# Nanobody binding to an Ignisphaera RNA-binding protein

Target, an RNA-binding protein from Ignisphaera: MTCKDPEVYVGKKFFMRYVLAVLYKFYIEKCNRVKLRALGKNISKAVKTATSLEYLAQELIVSNIDIGTVAFVSEGHIRYVSSIDIEISNKNFIP

Starting nanobody, numbered sequentially: QVQLVESGGGVVQPGRSLRLSCAASGSISDLFTIGWYRQAPGKQRELVASIIIALDVSNYADSVKGRFTISRDNSKNTMYLQMNSLKPEDTAVYYCYAIKFIRSPSGDDGFIRYWGQGTQVTVSS

The two are predicted to dock like this:
């Protein structure tokens, strides 16, 4: 398997779905890094997913966290929502 | 609560084989992860092999790939570590472990890790 699209977008589903998605990318698709991405109220779930991964596999670490704001147009108005990007890395392959 | 009991450790010569067993007190098909860690004197505990149950994926430390095989028998609630071509550097206490997912009505779901008591493997001439 080759690493294909090393991003996981955290949405409304149960956080276990995102934990399994990240583990699939590491252990089946052989990714060395996976980025968790979330907006708004899904940010808490992204953090829970990331800390669960570190607990589940000692070789996986949070290697970067980037927070920000995303702007988009909704119903003719500009809306702003907080964002997070969490990079999960296999520490045996960190350059 | 999950209780884990290892067996099969011992003293063997280099190049020989051992098979470790770990019996679980409950169904291993309900666990998230099962596997083996080892700890040599003066070293940190390191992962040897694991199975992520939902994905049916096995993972191995580089130092044991091609020599060790993890397996399970769900009907006996037992996992195994077949250790071939043993080397002196494989000398360690071997621990089986399991991770169980725990749901909570309050939404405070999480993972709990359980350990066996350990079994000594010594590879020496």
């Amino acid at each position: 398997m080759t690493c294909k699209d090393p991003e996981v977008y955290v949405g409304k589903k149960f956080f276990m779905r995102y934990v399994l998605a990240v583990l699939y990318k590491f252990y089946i698709e052989k990714c060395n890094r996976v980025k968790l991405r979330a907006l708004g109220k899904n940010i808490s779930k992204a953090v829970k997913t990331a800390t669960s991964l570190e607990y589940l596999a000692q070789e996986l670490i949070v290697s970067n966290i980037d927070i920000g704001t995303v702007a988009f147009v909704s119903e003719g108005h500009i809306r702003y929502v907080s964002s997070i990007d969490i990079e999960i890395s296999n520490k045996n392959f960190i350059p | 609560q999950v209780q884990l009991v290892e067996s099969g450790g011992g003293v063997v010569q280099p190049g020989r084989s051992l098979r470790l067993s770990c019996a679980a007190s409950g169904s291993i098909s309900d666990l998230f992860t099962i596997g083996w860690y080892r700890q040599a004197p003066g070293k940190q505990r390191e992962l040897v092999a694991s199975i992520i149950i939902a994905l049916d994926v096995s993972n191995y430390a580089d130092s044991v790939k091609g020599r060790f095989t993890i397996s399970r028998d769900n009907s006996k609630n037992t996992m195994y570590l077949q250790m071939n071509s043993l080397k002196p550097e494989d000398t360690a206490v071997y621990y089986c472990y399991a991770i169980k997912f725990i749901r909570s009505p309050s939404g405070d779901d999480g993972f709990i890790r359980y350990w066996g008591q350990g079994t000594q493997v010594t590879v020496s001439s």

All structures and outcomes here were computed, and none was measured.

## CDR1 and CDR3 at the target's helices

Design 1 changed the binder's F to Y at position 32 and D to E at position 109. F32 had rested against target M16, L20, L23 and L56, and D109 against target F14 and F15, with a backbone hydrogen bond to K48. The variant was predicted to bind far less strongly than the starting nanobody, the first incumbent. It could not be placed reliably on the target; a hydroxyl among nonpolar residues was one possible cause.

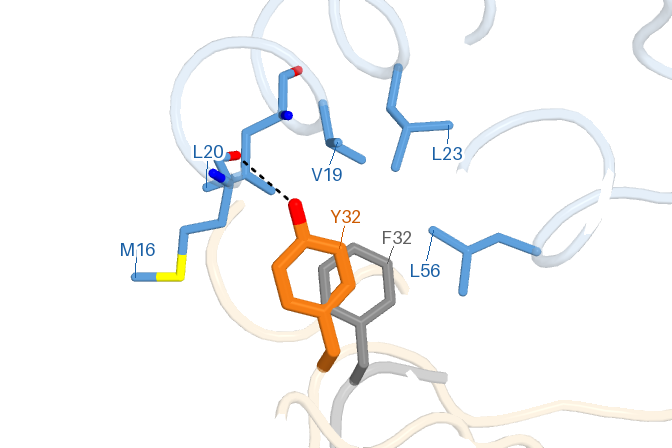
F to Y at position 32 beside target M16, L20, L23 and L56, with the old side chain gray, the new one orange and target residues blue. Each close-up shows one of several predicted models, with close polar atoms joined by dashes; a bond that most other predictions lack is treated as absent in the text.

Design 2 combined F to L at position 101, D to Y at 109 and I to V at 112. F101 and D109 had shared target F14 and F15, with F101 also reaching M16, while I112 grazed target Y55. These mutations were expected to strengthen the complex, and all were carried forward in a new incumbent. The new residues kept the same partners. Tyrosine may have suited the target's phenylalanines better than a charged aspartate, but no mutation was tested alone.

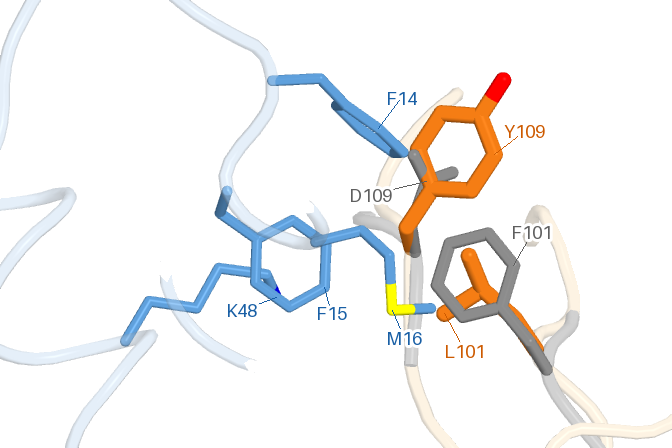
F to L at position 101 and D to Y at 109, with target F14, F15, M16 and K48.

## CDR2 and CDR3 across the hydrophobic face

Design 3 made N to R at position 59, which had touched target Y27, and F to I at 111, which had spanned target F15, M16, S52, Y55 and L56. Versus the incumbent, it was modelled as much the weaker binder. R59 added a salt bridge to target E59, but I111 reached only Y55 and L56, and binder L101 and Y109 lost target F15. The ring at 111 probably helped tie both helical patches to CDR3.

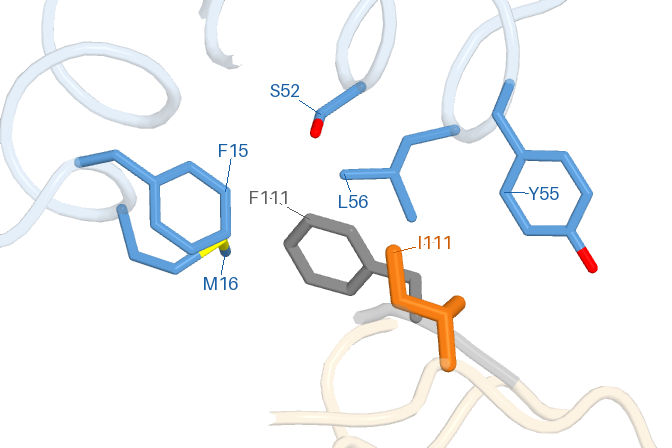
F to I at position 111, with target F15, M16, S52, Y55 and L56.

Design 4 made L to I at position 55, Y to E at 109 and R to V at 113. On the target, L55 had touched L23 and Y24, Y109 had covered F14 and F15, and R113 had formed backbone hydrogen bonds with Y55. The computed outcome for engagement was a large loss. No dependable complex emerged, so contacts could not explain it.

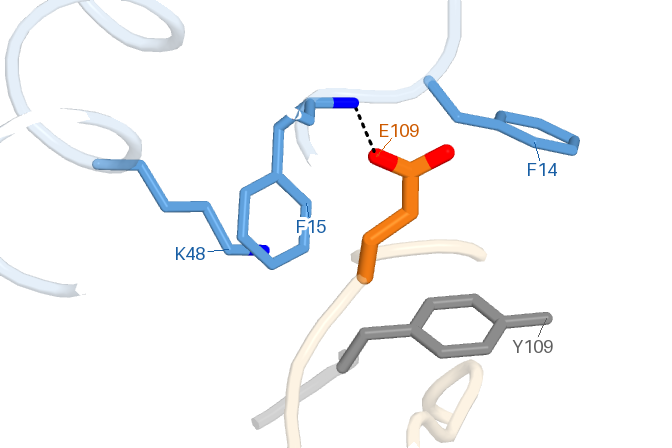
Y to E at position 109, with target F14, F15 and K48.

Design 5 paired L to I at position 55 with Y to V at 109, again replacing residues that lay against target L23 and Y24, and F14 and F15, respectively. The variant was predicted to bind much less strongly. I55 lost target Y24, V109 lost F15, and binder L101 slipped off both phenylalanines. Side chains that branch close to the backbone may have lacked the necessary reach.

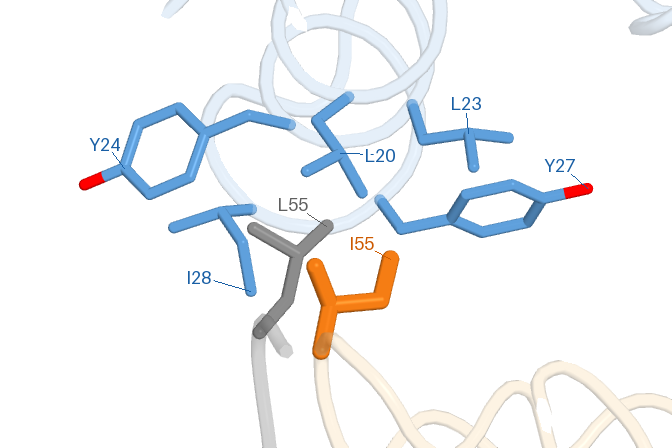
L to I at position 55, with target L20, L23, Y24, Y27 and I28.

## Around target M16 and the neighbouring phenylalanines

Design 6 made F to R at position 32, L to M at 55 and Y to L at 109. The old residues had covered the target's nonpolar surface from F14 to Y24, along with L56. The mutations were expected to weaken the complex greatly. The binding geometry was uncertain, though burying arginine's charge near target M16 was a plausible cost.

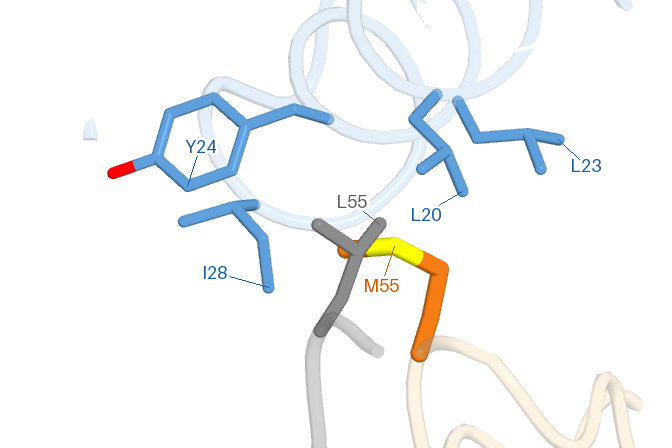
L to M at position 55, with target L20, L23, Y24 and I28.

Design 7 made F to V at position 32 and R to T at 103. F32 had touched target M16, L20, L23 and L56, whereas R103 had no consistent partner in the incumbent. The variant was modelled as about an equally good binder and was not adopted. V32 kept only target M16 and L56, and binder I99 gained target Y55, suggesting that the ring at 32 was dispensable.

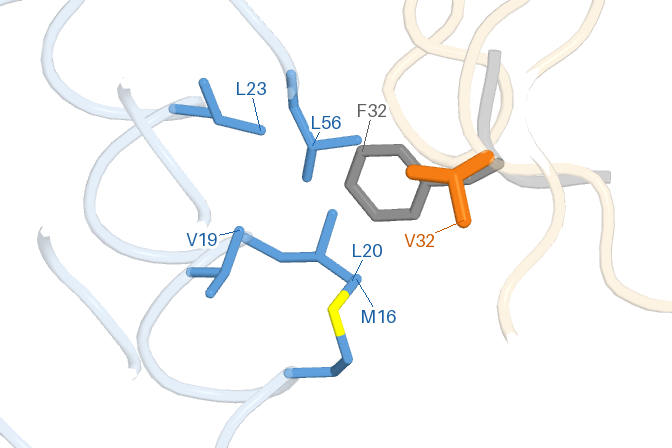
F to V at position 32, with target M16, L20, L23 and L56.

Design 8 made L to M at position 101, Y to R at 109 and R to K at 113. L101 and Y109 had lain against target F14 and F15, and R113 had hydrogen-bonded to target Y55. The predicted outcome for engagement was a large loss. M101 and K113 preserved their contacts, but R109 lost target F15, perhaps because a flexible, charged chain covered it poorly.

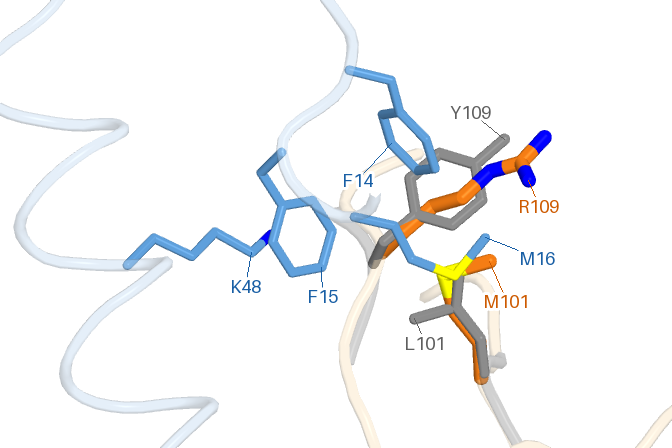
L to M at position 101 and Y to R at 109, with target F14, F15, M16 and K48.

## CDR2 and target Y27

Design 9 made T to K at position 33, which had no regular contact, and V to A at 57, which had leaned on target Y27 and I28. The variant was predicted to bind less strongly. K33 hydrogen-bonded to the backbone of target L56, while A57 only brushed its former partners. Either partial burial of lysine or the thinner packing could have contributed.

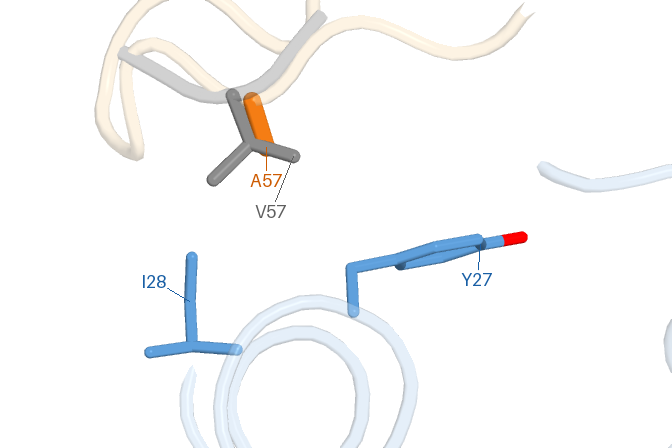
V to A at position 57, with target Y27 and I28.

Design 10 made I to L at position 52, N to L at 59 and V to I at 112. I52 had touched target L23 and Y27, N59 had shared Y27, and V112 had skimmed target Y55. The mutations were expected to weaken the complex. L52 lost Y27 while the other two kept their partners, hinting that side-chain shape mattered at 52.

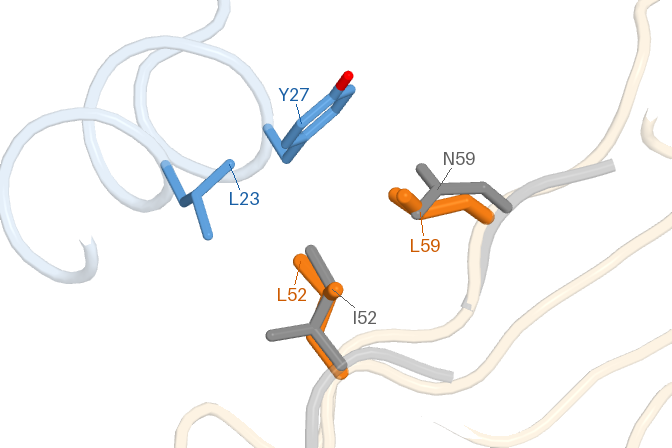
I to L at position 52 and N to L at 59, with target L23 and Y27.

Design 11 made N to Y at position 59, beside target Y27, and L to W at 101, against target F14, F15 and M16. Versus the incumbent, it was computed to be a far weaker binder. Y59 added target E59, and W101 lost F15. The larger rings may have been hard to accommodate, but these modest contact changes did not explain so large a drop.

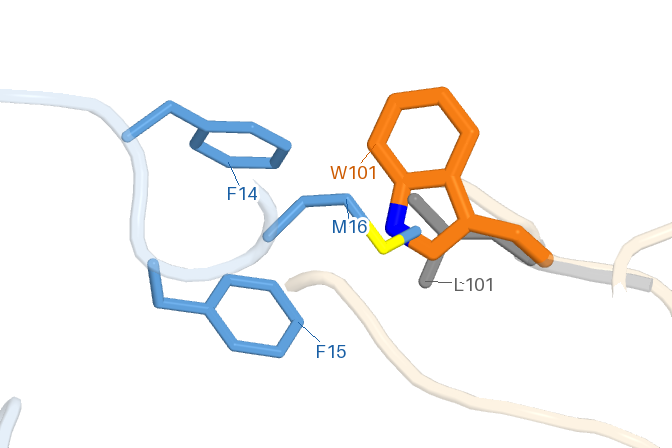
L to W at position 101, with target F14, F15 and M16.

Design 12 made I to R at position 52 and N to H at 59. Both old residues had contacted target Y27, and I52 also L23. The modelled outcome for engagement was a large loss. R52 instead hydrogen-bonded to the backbone of target L56, and H59 merely grazed target E59. A polar bond probably could not repay the lost hydrophobic packing.

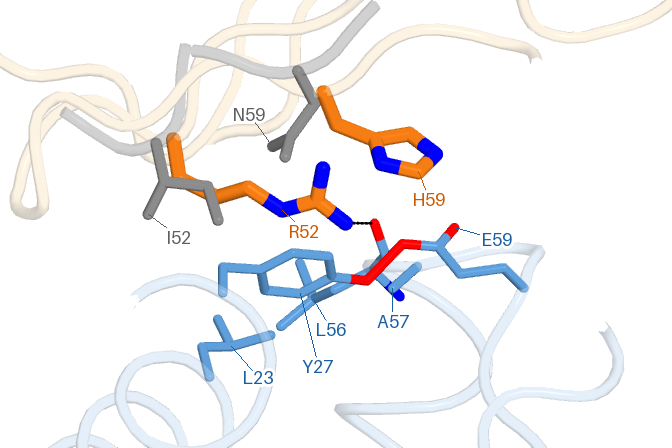
I to R at position 52 and N to H at 59, with target L23, Y27, L56 and E59.

## The surface from target F14 to L23

Design 13 made F to W at position 32, Y to F at 109 and R to K at 113. F32 had sat among target M16 and nearby leucines, Y109 on target F14 and F15, and R113 at target Y55. The variant was predicted to bind far less strongly. W32 added target V19, F109 kept its partners, and K113 traded some hydrogen bonding for packing on Y55. Crowding at 32 or the altered bonding at 113 may have been responsible.

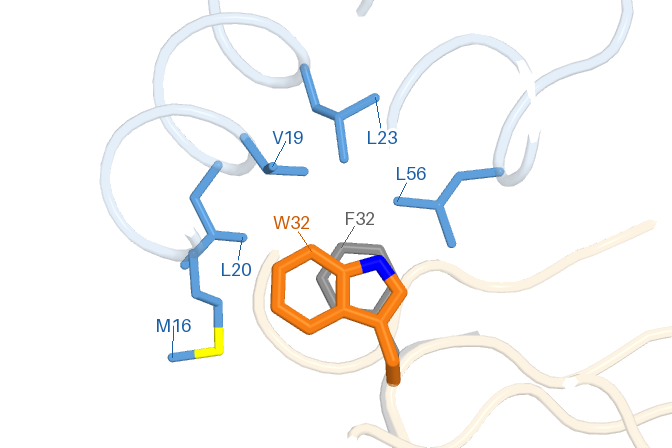
F to W at position 32, with target M16, V19, L20, L23 and L56.

Design 14 made L to Y at position 101 and Y to R at 109, both sites that had contacted target F14 and F15. The pair was expected to weaken the complex sharply. Y101 kept its contacts, but R109 hardly reached target F14 or K48 and lost the backbone hydrogen bond. Arginine again seemed ill suited to this aromatic patch beside a lysine.

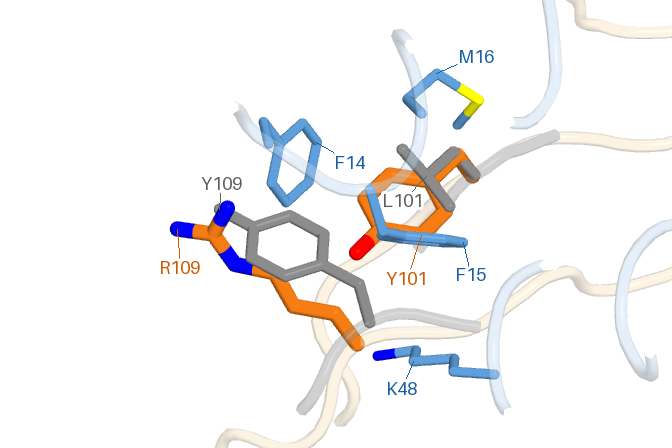
L to Y at position 101 and Y to R at 109, with target F14, F15, M16 and K48.

Design 15 made L to P at position 101 and Y to D at 109, replacing the same neighbours of target F14 and F15. Versus the incumbent, it was the weaker binder in the predictions. D109 kept its partners, but P101 lost target F15. Despite some gains elsewhere, binder I52 lost target L23, and R113 lost its hydrogen bonds to target Y55. Proline's rigid backbone may have shifted CDR3.

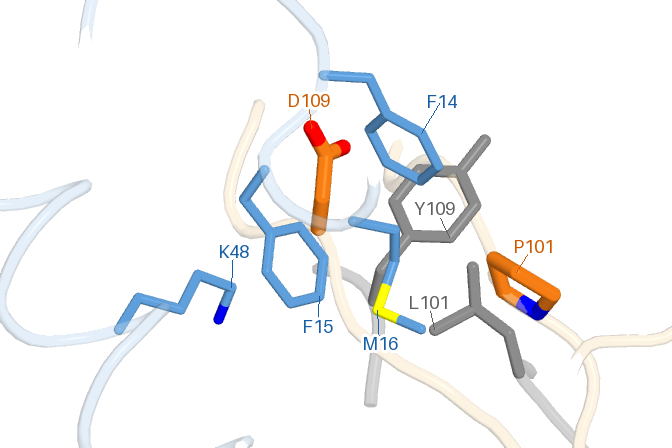
L to P at position 101 and Y to D at 109, with target F14, F15, M16 and K48.

Design 16 made L to G at position 101, F to V at 111 and R to W at 113. Together, the old residues had engaged target F14, F15, M16, S52, Y55 and L56. The computed outcome for engagement was a large loss. No reliable placement was found, possibly because too much of CDR3's packing surface had been removed.

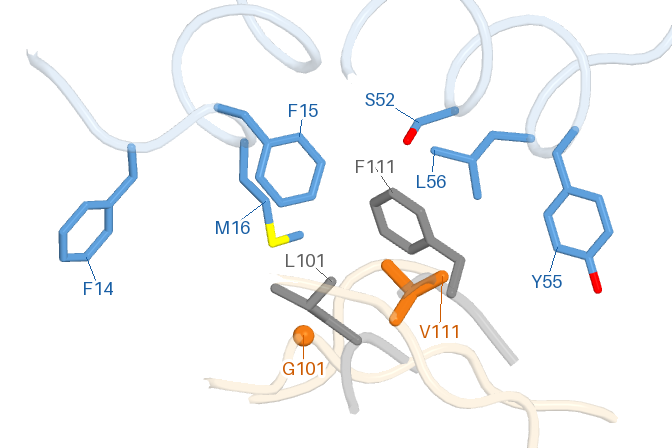
L to G at position 101 and F to V at 111, with target F14, F15, M16, S52, Y55 and L56.

Design 17 paired F to V at position 32 with V to A at 57. F32 had touched target M16, L20, L23 and L56, and V57 target Y27 and I28. The variant was predicted to bind more strongly and became the incumbent. Both smaller residues made less contact and binder L101 lost target F15, but binder N59 gained a hydrogen bond to target E59, and I99 reached target Y55. Trimming may have let the nanobody settle differently. Neither mutation had brought a gain with its earlier partner, so neither could take sole credit.

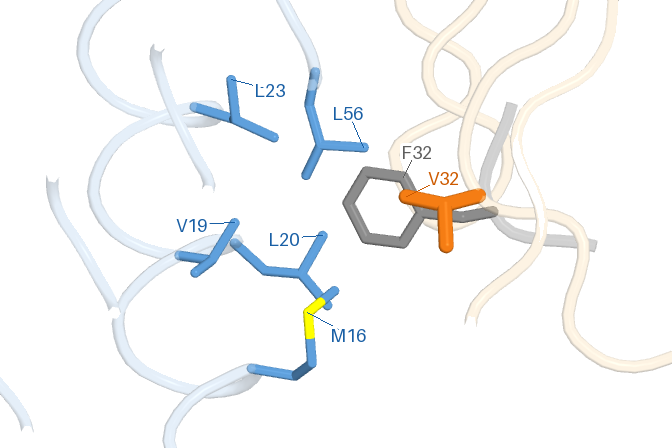
F to V at position 32, with target M16, V19, L20, L23 and L56.

## The whole interface

Design 17 was the best overall, carrying V32, A57, L101, Y109 and V112. It was predicted to bind far better than the start, with moderate confidence in the modelled interface.

Final sequence: QVQLVESGGGVVQPGRSLRLSCAASGSISDLVTIGWYRQAPGKQRELVASIIIALDASNYADSVKGRFTISRDNSKNTMYLQMNSLKPEDTAVYYCYAIKLIRSPSGDYGFVRYWGQGTQVTVSS

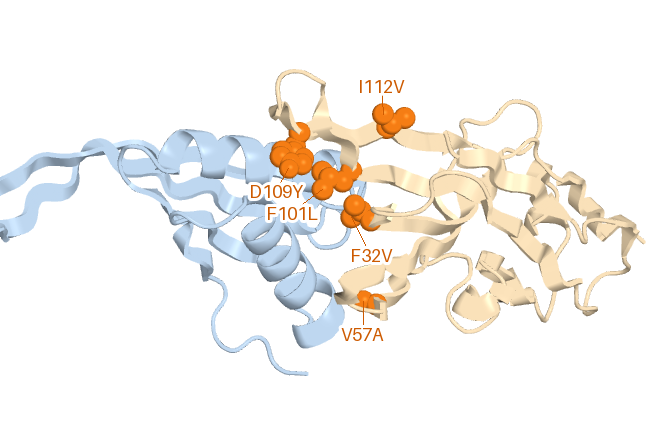
The final complex, with the target pale blue, the binder pale orange and side chains that differ from the start as orange spheres.

The predictions favored a largely hydrophobic binder surface of well-matched size. In CDR3, that meant aromatic F111 spanning the target's helices, medium-sized L101 on target F14 and M16, Y109 on F14 and F15, and aliphatic I99 on Y55 and L56. In CDR2, nonpolar I52, A54 and L55 covered target L20, L23, Y24 and Y27. Hydrogen bonds linked binder Y37 and N59 to target Q58 and E59, and the backbones of Y109 and R113 to target K48 and Y55. Small nonpolar residues were favored together at 32 and 57.

The predictions disfavored designs with arginine at 32, 52 or 109, glutamate at 109, larger rings at 32 or 101, isoleucine at 55, or a smaller residue at 111. Each of these was tested only alongside other mutations.